# Mutating a minibinder against a bacterial SnoaL-like protein

Our target was a SnoaL-like domain-containing protein from bacteria.

Target sequence: MDIKSFISDWISLSNAFDTNKYLQKYNPDAILDDPSVGRKFIGHAGIKDYFTSYFIGYNTHTRLIKLDINNNEAHLEVEFTGEFPERKTGGIFDMTFKDGKIATVKADLI

Starting binder sequence: MSVEELVEELIEIAERNFSGPEKFIILYFLKKTLRALRANGGREARRRLRRAARDILRMAEKSGDDSEAMKRFIRIIRRLLEELDQ

Predicted starting complex, target first:
């Protein structure tokens, strides 16, 4: 798979708040782990809850700062802007892929 | 109470009494500013804390939460803002 194009599209869907297409980027059993929230979000139902709560709920937009791809895994450094305190914060995503979709995501604030 | 002690109290209230996405957003920003204050308690750290405290106060006031924990939380944030203006 072309991970660079996939990530570009994933960010675009996130910034458009297109929940259905955003979820289709994930395997049905994908796991999103965000230590900043202190829990895991499992499958499309869990990831929908995460996206609704922290992205749609705070009008959060993502700007890609750096993308490193190694061994079919991606590390992203990003900037988030939104309706949370200070309006801006840094973040990371570490992704693995299976069958052309996201299998796992570790998300964290920096 | 000092600025640092007021922030610590806010964190404790949020950890013990709040739930949902607001809890984690509030805790993230309080802990982040507390770390900055402890590392370098200068003018910039206090200005950053003042901005975060104002935003958190707006979130708390708009929440519609009438609990005693939230009322106490709001009182302490207002006290924190007064202390930061000195």
């Amino acid at each position: 798979m072309d991970i660079k194009s996939f990530i570009s599209d994933w960010i675009s869907l996130s910034n458009a708040f297109d929940t259905n297409k955003y979820l289709q980027k994930y395997n049905p059993d994908a796991i999103l782990d965000d230590p900043s929230v202190g829990r895991k979000f499992i499958g499309h139902a869990g990831i929908k809850d995460y996206f609704t709560s922290y992205f749609i709920g705070y009008n959060t937009h993502t700007r890609l700062i750096k993308l490193d791809i190694n061994n079919n895994e991606a590390h992203l450094e990003v900037e988030f802007t939104g309706e949370f305190p200070e309006r801006k914060t840094g973040g990371i995503f570490d992704m693995t892929f299976k069958d052309g979709k996201i299998a796992t995501v570790k998300a964290d604030l920096i | 109470m000092s600025v640092e002690e007021l922030v610590e109290e806010l964190i404790e209230i949020a950890e013990r009494n709040f739930s949902g996405p607001e809890k984690f957003i509030i805790l993230y920003f309080l802990k982040k500013t507390l770390r900055a204050l402890r590392a370098n308690g200068g003018r910039e750290a206090r200005r950053r804390l003042r901005r975060a405290a104002r935003d958190i106060l707006r979130m708390a006031e708009k929440s519609g939460d009438d609990s005693e924990a939230m009322k106490r939380f709001i009182r302490i944030i207002r006290r924190l803002l007064e202390e930061l203006d000195q």

Every structure here, and every effect of a mutation, was predicted by computation rather than measured.

## Mutant 1

We began with two binder mutations, p.Pro21Val and p.Arg48Tyr. Pro21, in helix 2, rested against the target's Ser53 and Tyr54, while Arg48, in helix 3, formed a salt bridge with the target's Glu86.

Predicted binding was reduced, so the starting design remained our reference, the best design so far. The mutant could not be placed reliably on the target. Losing either the rigid proline ring or the charge pair could have been responsible.

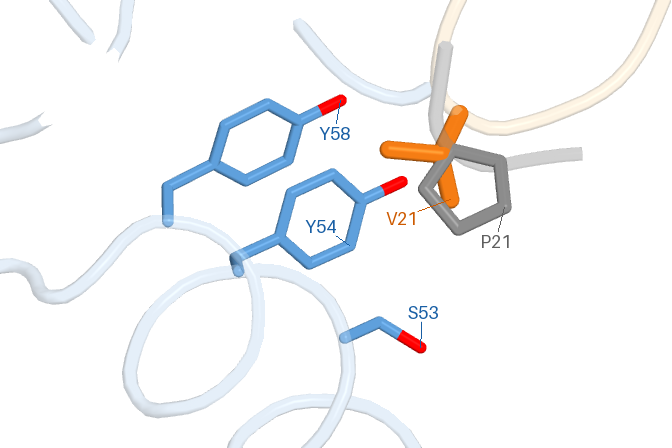
Binder p.Pro21Val beside target Ser53, Tyr54 and Tyr58, with the old side chain gray, the new one orange and target residues blue. The close-ups each come from a single predicted structure, whose polar contacts are dashed; a bond that most other predictions lack is treated as absent in the text.

## Mutant 2

Next came p.Phe24Ile, in helix 2, where the phenylalanine lay against the target's Val37.

The calculation favored it, and it became the reference. Ile24 kept the contact with Val37 and also reached the target's Tyr54. A smaller, branched hydrophobic side chain probably fitted between them more easily than a broad ring.

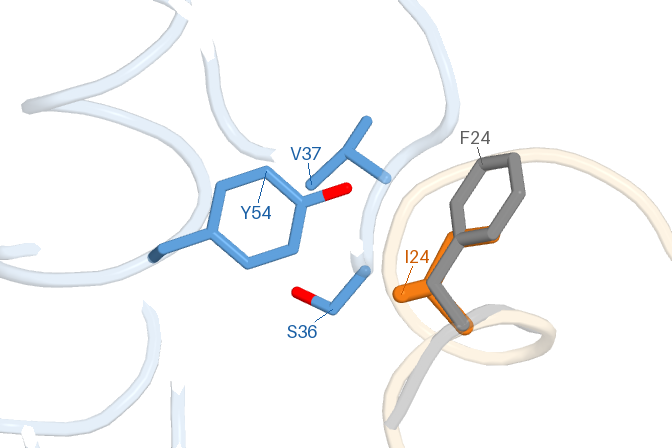
Binder p.Phe24Ile with target Ser36, Val37 and Tyr54.

## Mutant 3

One residue along, p.Ile25Val trimmed a carbon from a side chain nestled among the target's Tyr54, Tyr58 and Pro85.

Predicted binding improved, and we carried the valine forward. It touched the same partners. Elsewhere, binder Asp55 settled against target Arg87, binder Ile24 lost its contact with target Tyr54, and binder Tyr28 lost its hydrogen bond to target Thr89. Those exchanges did not clearly explain the gain; perhaps the site was a little tight for isoleucine.

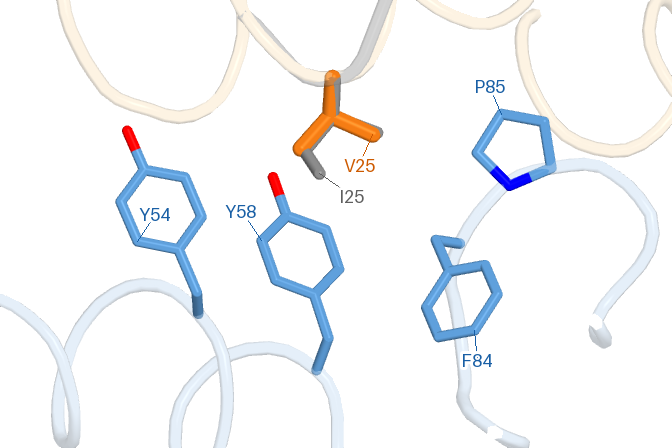
Binder p.Ile25Val among target Tyr54, Tyr58, Phe84 and Pro85.

## Mutant 4

Here p.Lys32Arg came with p.Ala52Val. Lys32, in helix 2, hydrogen-bonded to the target's Thr89, and Ala52, in helix 3, touched the target's Glu86.

The pair was expected to help and entered the reference. Arg32 and Val52 preserved those interactions, binder Ile24 regained target Tyr54, and binder Arg48 now lay against Glu86. Meanwhile, binder Asp55 lost its packing and salt bridge with target Arg87, and binder Ile56 eased away from target Pro85. Arginine's reach or valine's larger nonpolar surface may have contributed, but this comparison could not separate them.

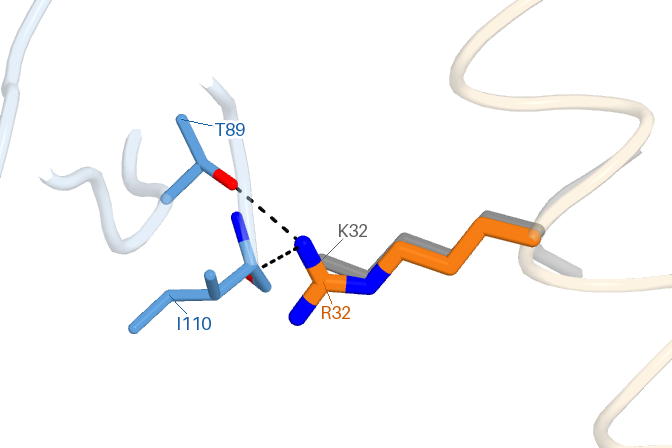
Binder p.Lys32Arg near target Thr89 and Ile110.

## Mutant 5

This mutant combined p.Arg48Gln and p.Arg51Glu in helix 3 with p.Ile76Val and p.Glu83Ala in helix 4. In the reference, both arginines formed salt bridges with the target's Glu86, whereas the helix 4 residues had no lasting contact with the target.

Predicted binding fell sharply, and we kept the reference. No dependable complex emerged, but the charges suggested a reason: beside an acidic target residue, one positive side chain had become neutral and another negative, probably turning attraction into repulsion.

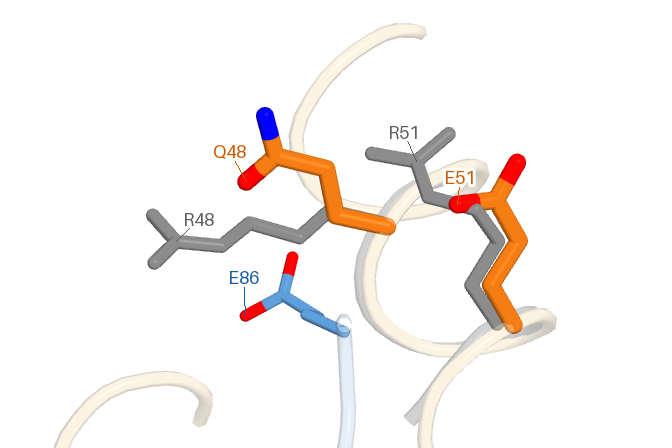
Binder p.Arg48Gln and p.Arg51Glu near target Glu86, with the mutant laid onto the reference pose.

## Mutant 6

Back in helix 2, we had p.Ile24Ala and p.Arg32Leu. Ile24 touched the target's Val37 and Tyr54, and Arg32 hydrogen-bonded to the target's Thr89.

The calculation strongly disfavored the pair, which was dropped. With the binder's placement uncertain, we had only chemistry to go on. Alanine offered less hydrophobic surface, and leucine had no side-chain hydrogen-bond donor; either loss might have mattered.

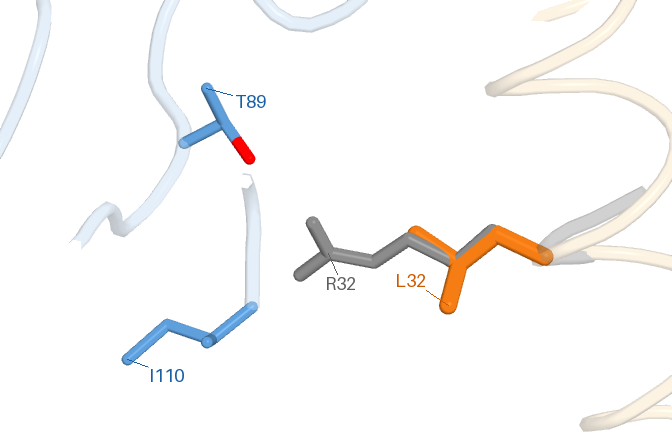
Binder p.Arg32Leu near target Thr89 and Ile110, superimposed on the reference pose.

## Mutant 7

Then p.Arg48Tyr returned, this time with p.Asp55Pro, also in helix 3. Arg48 lay along the target's Glu86 and paired with its charge. Asp55 touched the target's Pro85 and hydrogen-bonded to the backbone of Glu86.

This was expected to hurt badly, and the reference stood. The prediction settled on no clear binding arrangement. Proline, lacking a backbone amide hydrogen, may have distorted the helix, and neither replacement could reproduce the charged group it displaced.

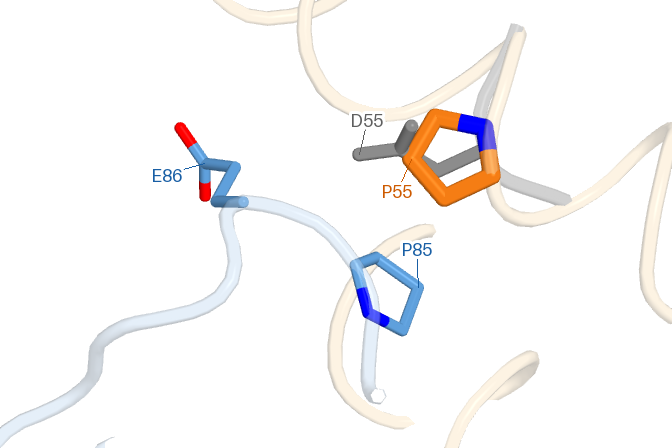
Binder p.Asp55Pro beside target Pro85 and Glu86, overlaid on the reference pose.

## Mutant 8

Both contacting helices changed with p.Val25Leu, p.Tyr28His, p.Arg48Glu and p.Asp55Ser. Val25 sat among the target's Tyr54, Tyr58 and Pro85, and Tyr28 leaned on its Leu109. Arg48 and Asp55 held the target loop carrying Pro85 and Glu86.

Predicted binding was greatly reduced, so we set this mutant aside. There was no trustworthy pose to inspect. A glutamate facing Glu86 was a plausible culprit, as was crowding by leucine, but the individual effects remained unknown.

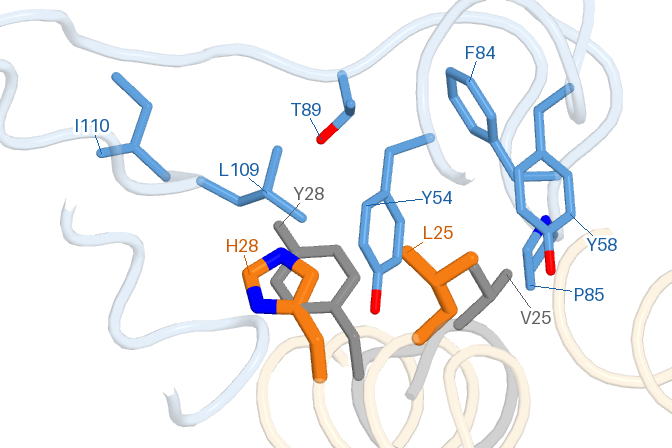
Binder p.Val25Leu and p.Tyr28His with target Tyr54, Tyr58, Pro85, Leu109 and neighbors.

## Mutant 9

The next combination was p.Val25Ile, p.Arg48His, p.Arg51Asn and p.Met59Gln. Val25 occupied its site by the target's tyrosines, both arginines paired with target Glu86, and Met59, in helix 3, rested on target Pro85.

It was heavily disfavored by the calculation and went no further. The binder found no convincing position. Restoring isoleucine reversed an earlier gain, asparagine and a mostly neutral histidine probably could not replace the salt bridges, and glutamine brought a polar group to a nonpolar contact.

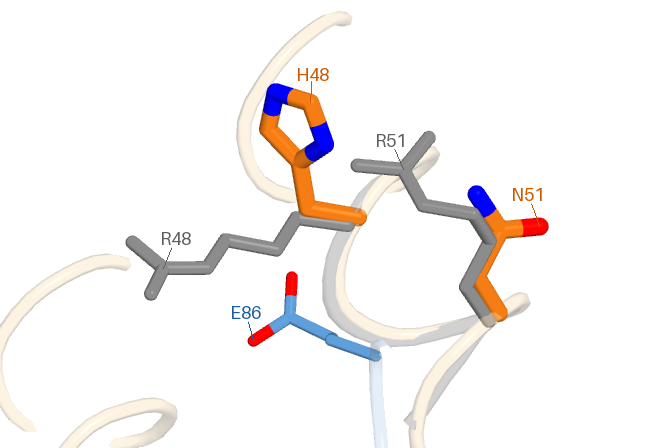
Binder p.Arg48His and p.Arg51Asn near target Glu86, placed on the reference pose.

## Mutant 10

What about the neighboring aromatic residues of helix 2? With p.Tyr28Leu and p.Phe29Ile, both became aliphatic. Tyr28 had touched the target's Leu109, and Phe29 its Phe84 and Pro85.

The result was a large reduction in predicted binding, and neither mutation was kept. The modelled complex was too uncertain to read. Hydrophobicity alone seemed insufficient here, perhaps because flat rings fitted better, particularly against the target's phenylalanine and proline.

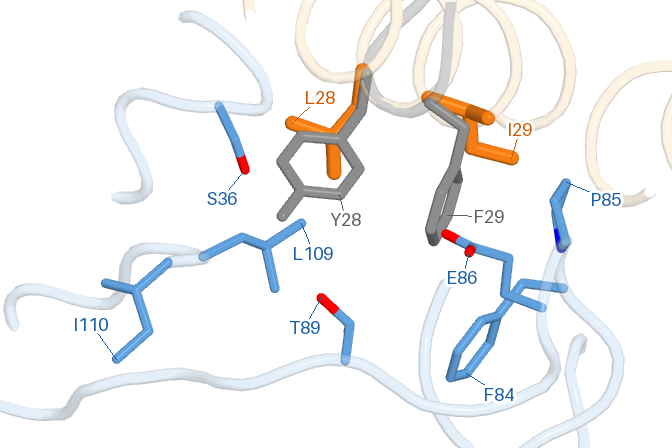
Binder p.Tyr28Leu and p.Phe29Ile near target Phe84, Pro85 and Leu109, laid onto the reference pose.

## Mutant 11

We then came to p.Glu22Asp, p.Ile24Ala, p.Tyr28His and p.Arg51Val. In helix 2, Glu22 only grazed target Tyr58, Ile24 met target Val37 and Tyr54, and Tyr28 met target Leu109. In helix 3, Arg51 formed a salt bridge with target Glu86.

Predicted binding improved, and all four entered the reference. Asp22 now hydrogen-bonded to Tyr58, which binder Met59 also reached. Ala24 retained only Val37, His28 stayed against Leu109, and Val51 lay against Glu86. Binder Arg48 lost its packing on Glu86 but kept the salt bridge.

The shorter acid may have positioned its carboxylate better, though no mutation could take sole credit. Notably, p.Ile24Ala and p.Tyr28His had both appeared in disfavored mutants, so a poor combination had not ruled out its members. In hindsight, p.Arg32Leu became the likelier problem in mutant 6.

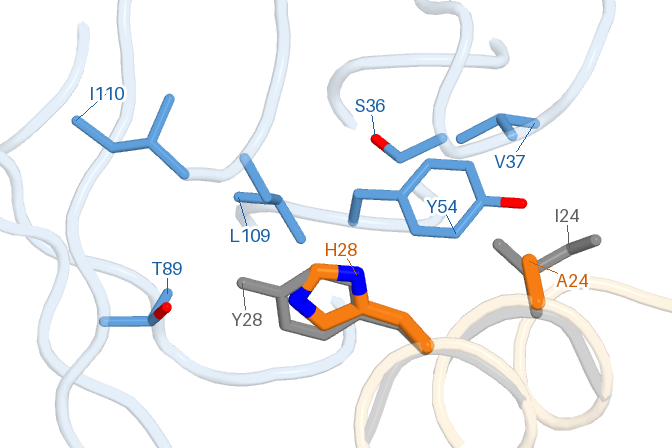
Binder p.Ile24Ala and p.Tyr28His with target Val37, Tyr54, Leu109 and neighbors.

## Mutant 12

This mutant carried p.Ala24Trp, p.Val25Leu, p.Phe29Lys and p.Asp55Ile. Ala24 touched target Val37, and Val25 touched target Tyr54, Tyr58 and Pro85. Phe29 now lay against target Phe84, Pro85 and Thr89, while Asp55 contacted Pro85 and hydrogen-bonded to the target backbone at Glu86.

The calculation disfavored it by a wide margin, leaving the reference in place. No reliable docking was predicted. Tryptophan and leucine may have overfilled their sites, lysine put a charge on a largely nonpolar patch, and isoleucine's side chain could not hydrogen-bond.

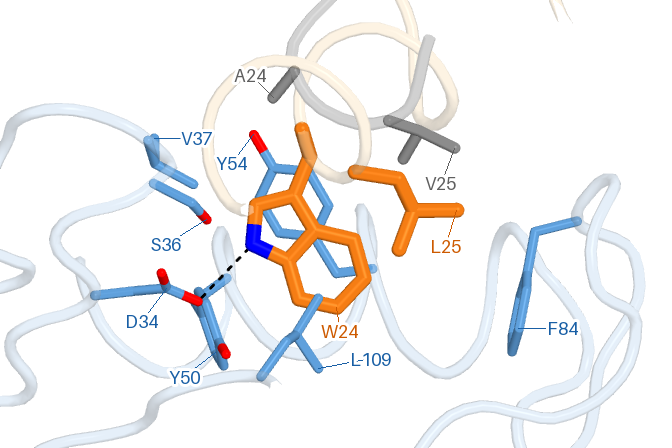
Binder p.Ala24Trp and p.Val25Leu among target residues including Val37, Tyr50, Tyr54 and Phe84.

## Mutant 13

Next were p.Pro21Leu, p.Phe29Tyr, p.Arg32Glu and p.Ile56Val. Pro21 rested on target Ser53 and Tyr54, and Phe29 on target Phe84, Pro85 and Thr89. Arg32 hydrogen-bonded to Thr89 and by now also formed a salt bridge with target Glu86. Ile56, in helix 3, just brushed Pro85.

Together they were expected to hurt severely, and none was retained. The binder's orientation was left unresolved. Charge reversal near Glu86 offered one explanation, although the added tyrosine hydroxyl or the lost proline could also have contributed.

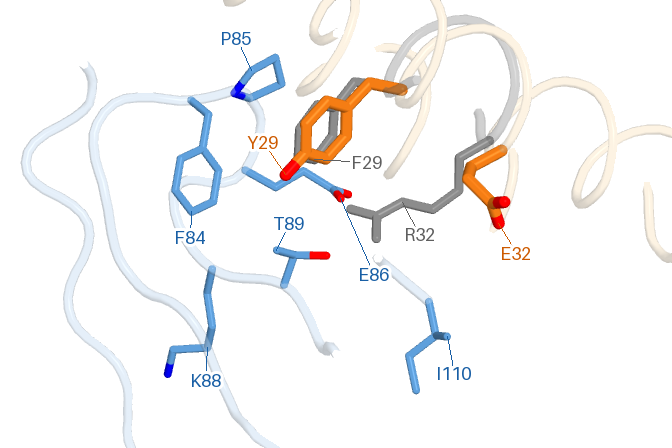
Binder p.Phe29Tyr and p.Arg32Glu near target Phe84, Pro85, Glu86 and Thr89.

## Mutant 14

A single mutation, p.Val52Ser, altered a helix 3 residue that sat against the target's Glu86.

Predicted binding was reduced, and valine stayed. Ser52 still touched Glu86, so the contact alone did not explain the difference. Valine may have covered the glutamate's nonpolar stem better than a small polar residue could, consistent with its replacing alanine in the favored mutant 4.

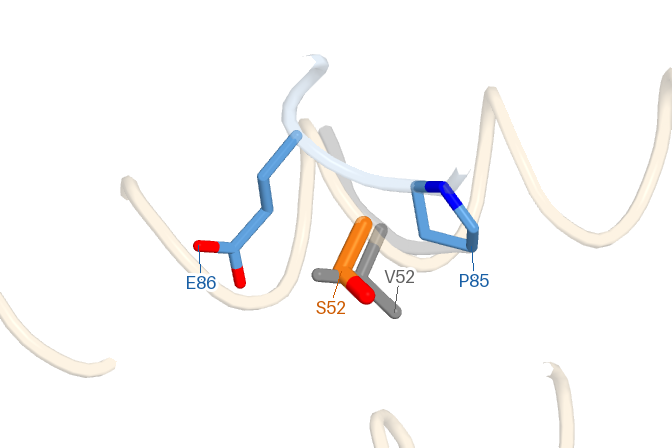
Binder p.Val52Ser beside target Pro85 and Glu86.

## Mutant 15

With p.Asn40Asp, a negative charge entered a binder loop, at a residue that made no persistent contact with the target.

Predicted binding was essentially unchanged, and the reference kept its asparagine. Asp40 did not engage the target either, and was probably too distant for its charge to matter.

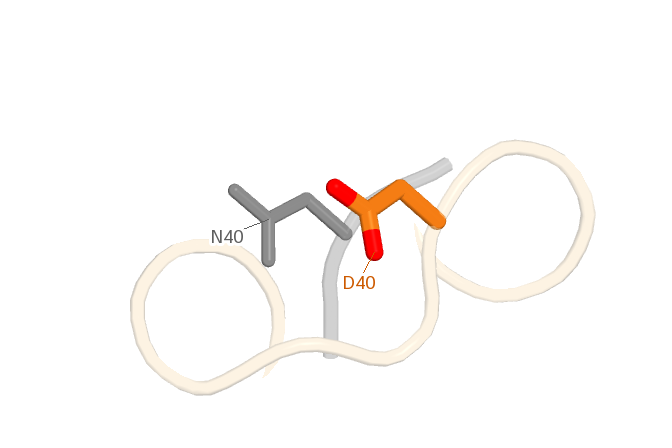
Binder p.Asn40Asp, with no target residue close enough to draw.

## Mutant 16

In another binder loop, p.Asp66Thr removed a negative charge from a position that also lacked a regular target partner.

The calculation showed no real preference, so we stayed with the reference. Thr66 likewise remained clear of the target, which presumably explained the indifference.

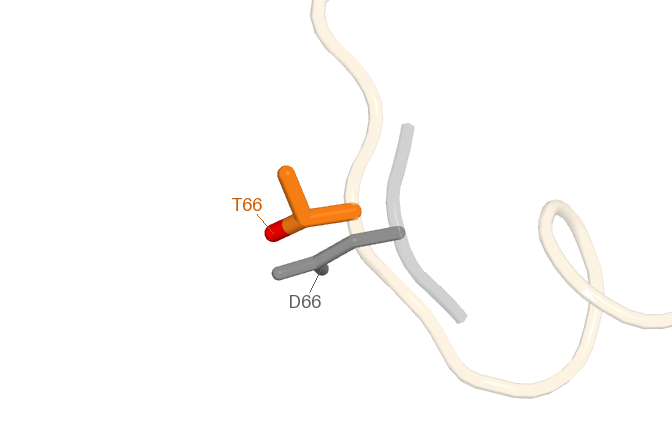
Binder p.Asp66Thr, with no target residue within drawing range.

## What the predictions favored

The best design overall was mutant 11, with a confidently modelled interface and predicted binding far better than at the start. It differed from the starting binder by p.Glu22Asp, p.Phe24Ala, p.Ile25Val, p.Tyr28His, p.Lys32Arg, p.Arg51Val and p.Ala52Val.

Final binder sequence: MSVEELVEELIEIAERNFSGPDKAVILHFLKRTLRALRANGGREARRRLRVVARDILRMAEKSGDDSEAMKRFIRIIRRLLEELDQ

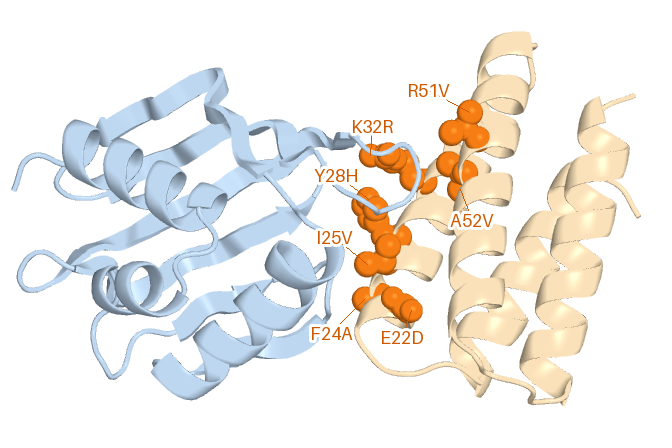
The whole final complex, with the target pale blue, the binder pale orange and side chains that differ from the start as orange spheres.

So what did this target want? Along binder helix 2, the predictions favored compact nonpolar residues, Pro21, Ala24 and Val25, against the target surface around Val37, Tyr54 and Tyr58, with binder Asp22 hydrogen-bonding to Tyr58. The clearest evidence came from single mutations that shrank positions 24 and 25. Farther along, favored designs kept rings at binder positions 28 and 29, facing target Leu109, Phe84 and Pro85, and a positive hydrogen-bond donor at position 32, near target Thr89.

Binder helix 3 held the target's Pro85 and Glu86 loop. There the predictions favored Arg48 for charge pairing, Asp55 for a hydrogen bond to the target backbone, and nonpolar packing from Val52 and Met59. Position 51 could give up its charge for valine, at least in combination.

The calculation disfavored serine at binder position 52. It also disfavored combinations that put acids near target Glu86, enlarged binder positions 24 or 25, or replaced the binder's Pro21, Phe29, Arg48 or Asp55, although those warnings all rested on mutants carrying several changes at once.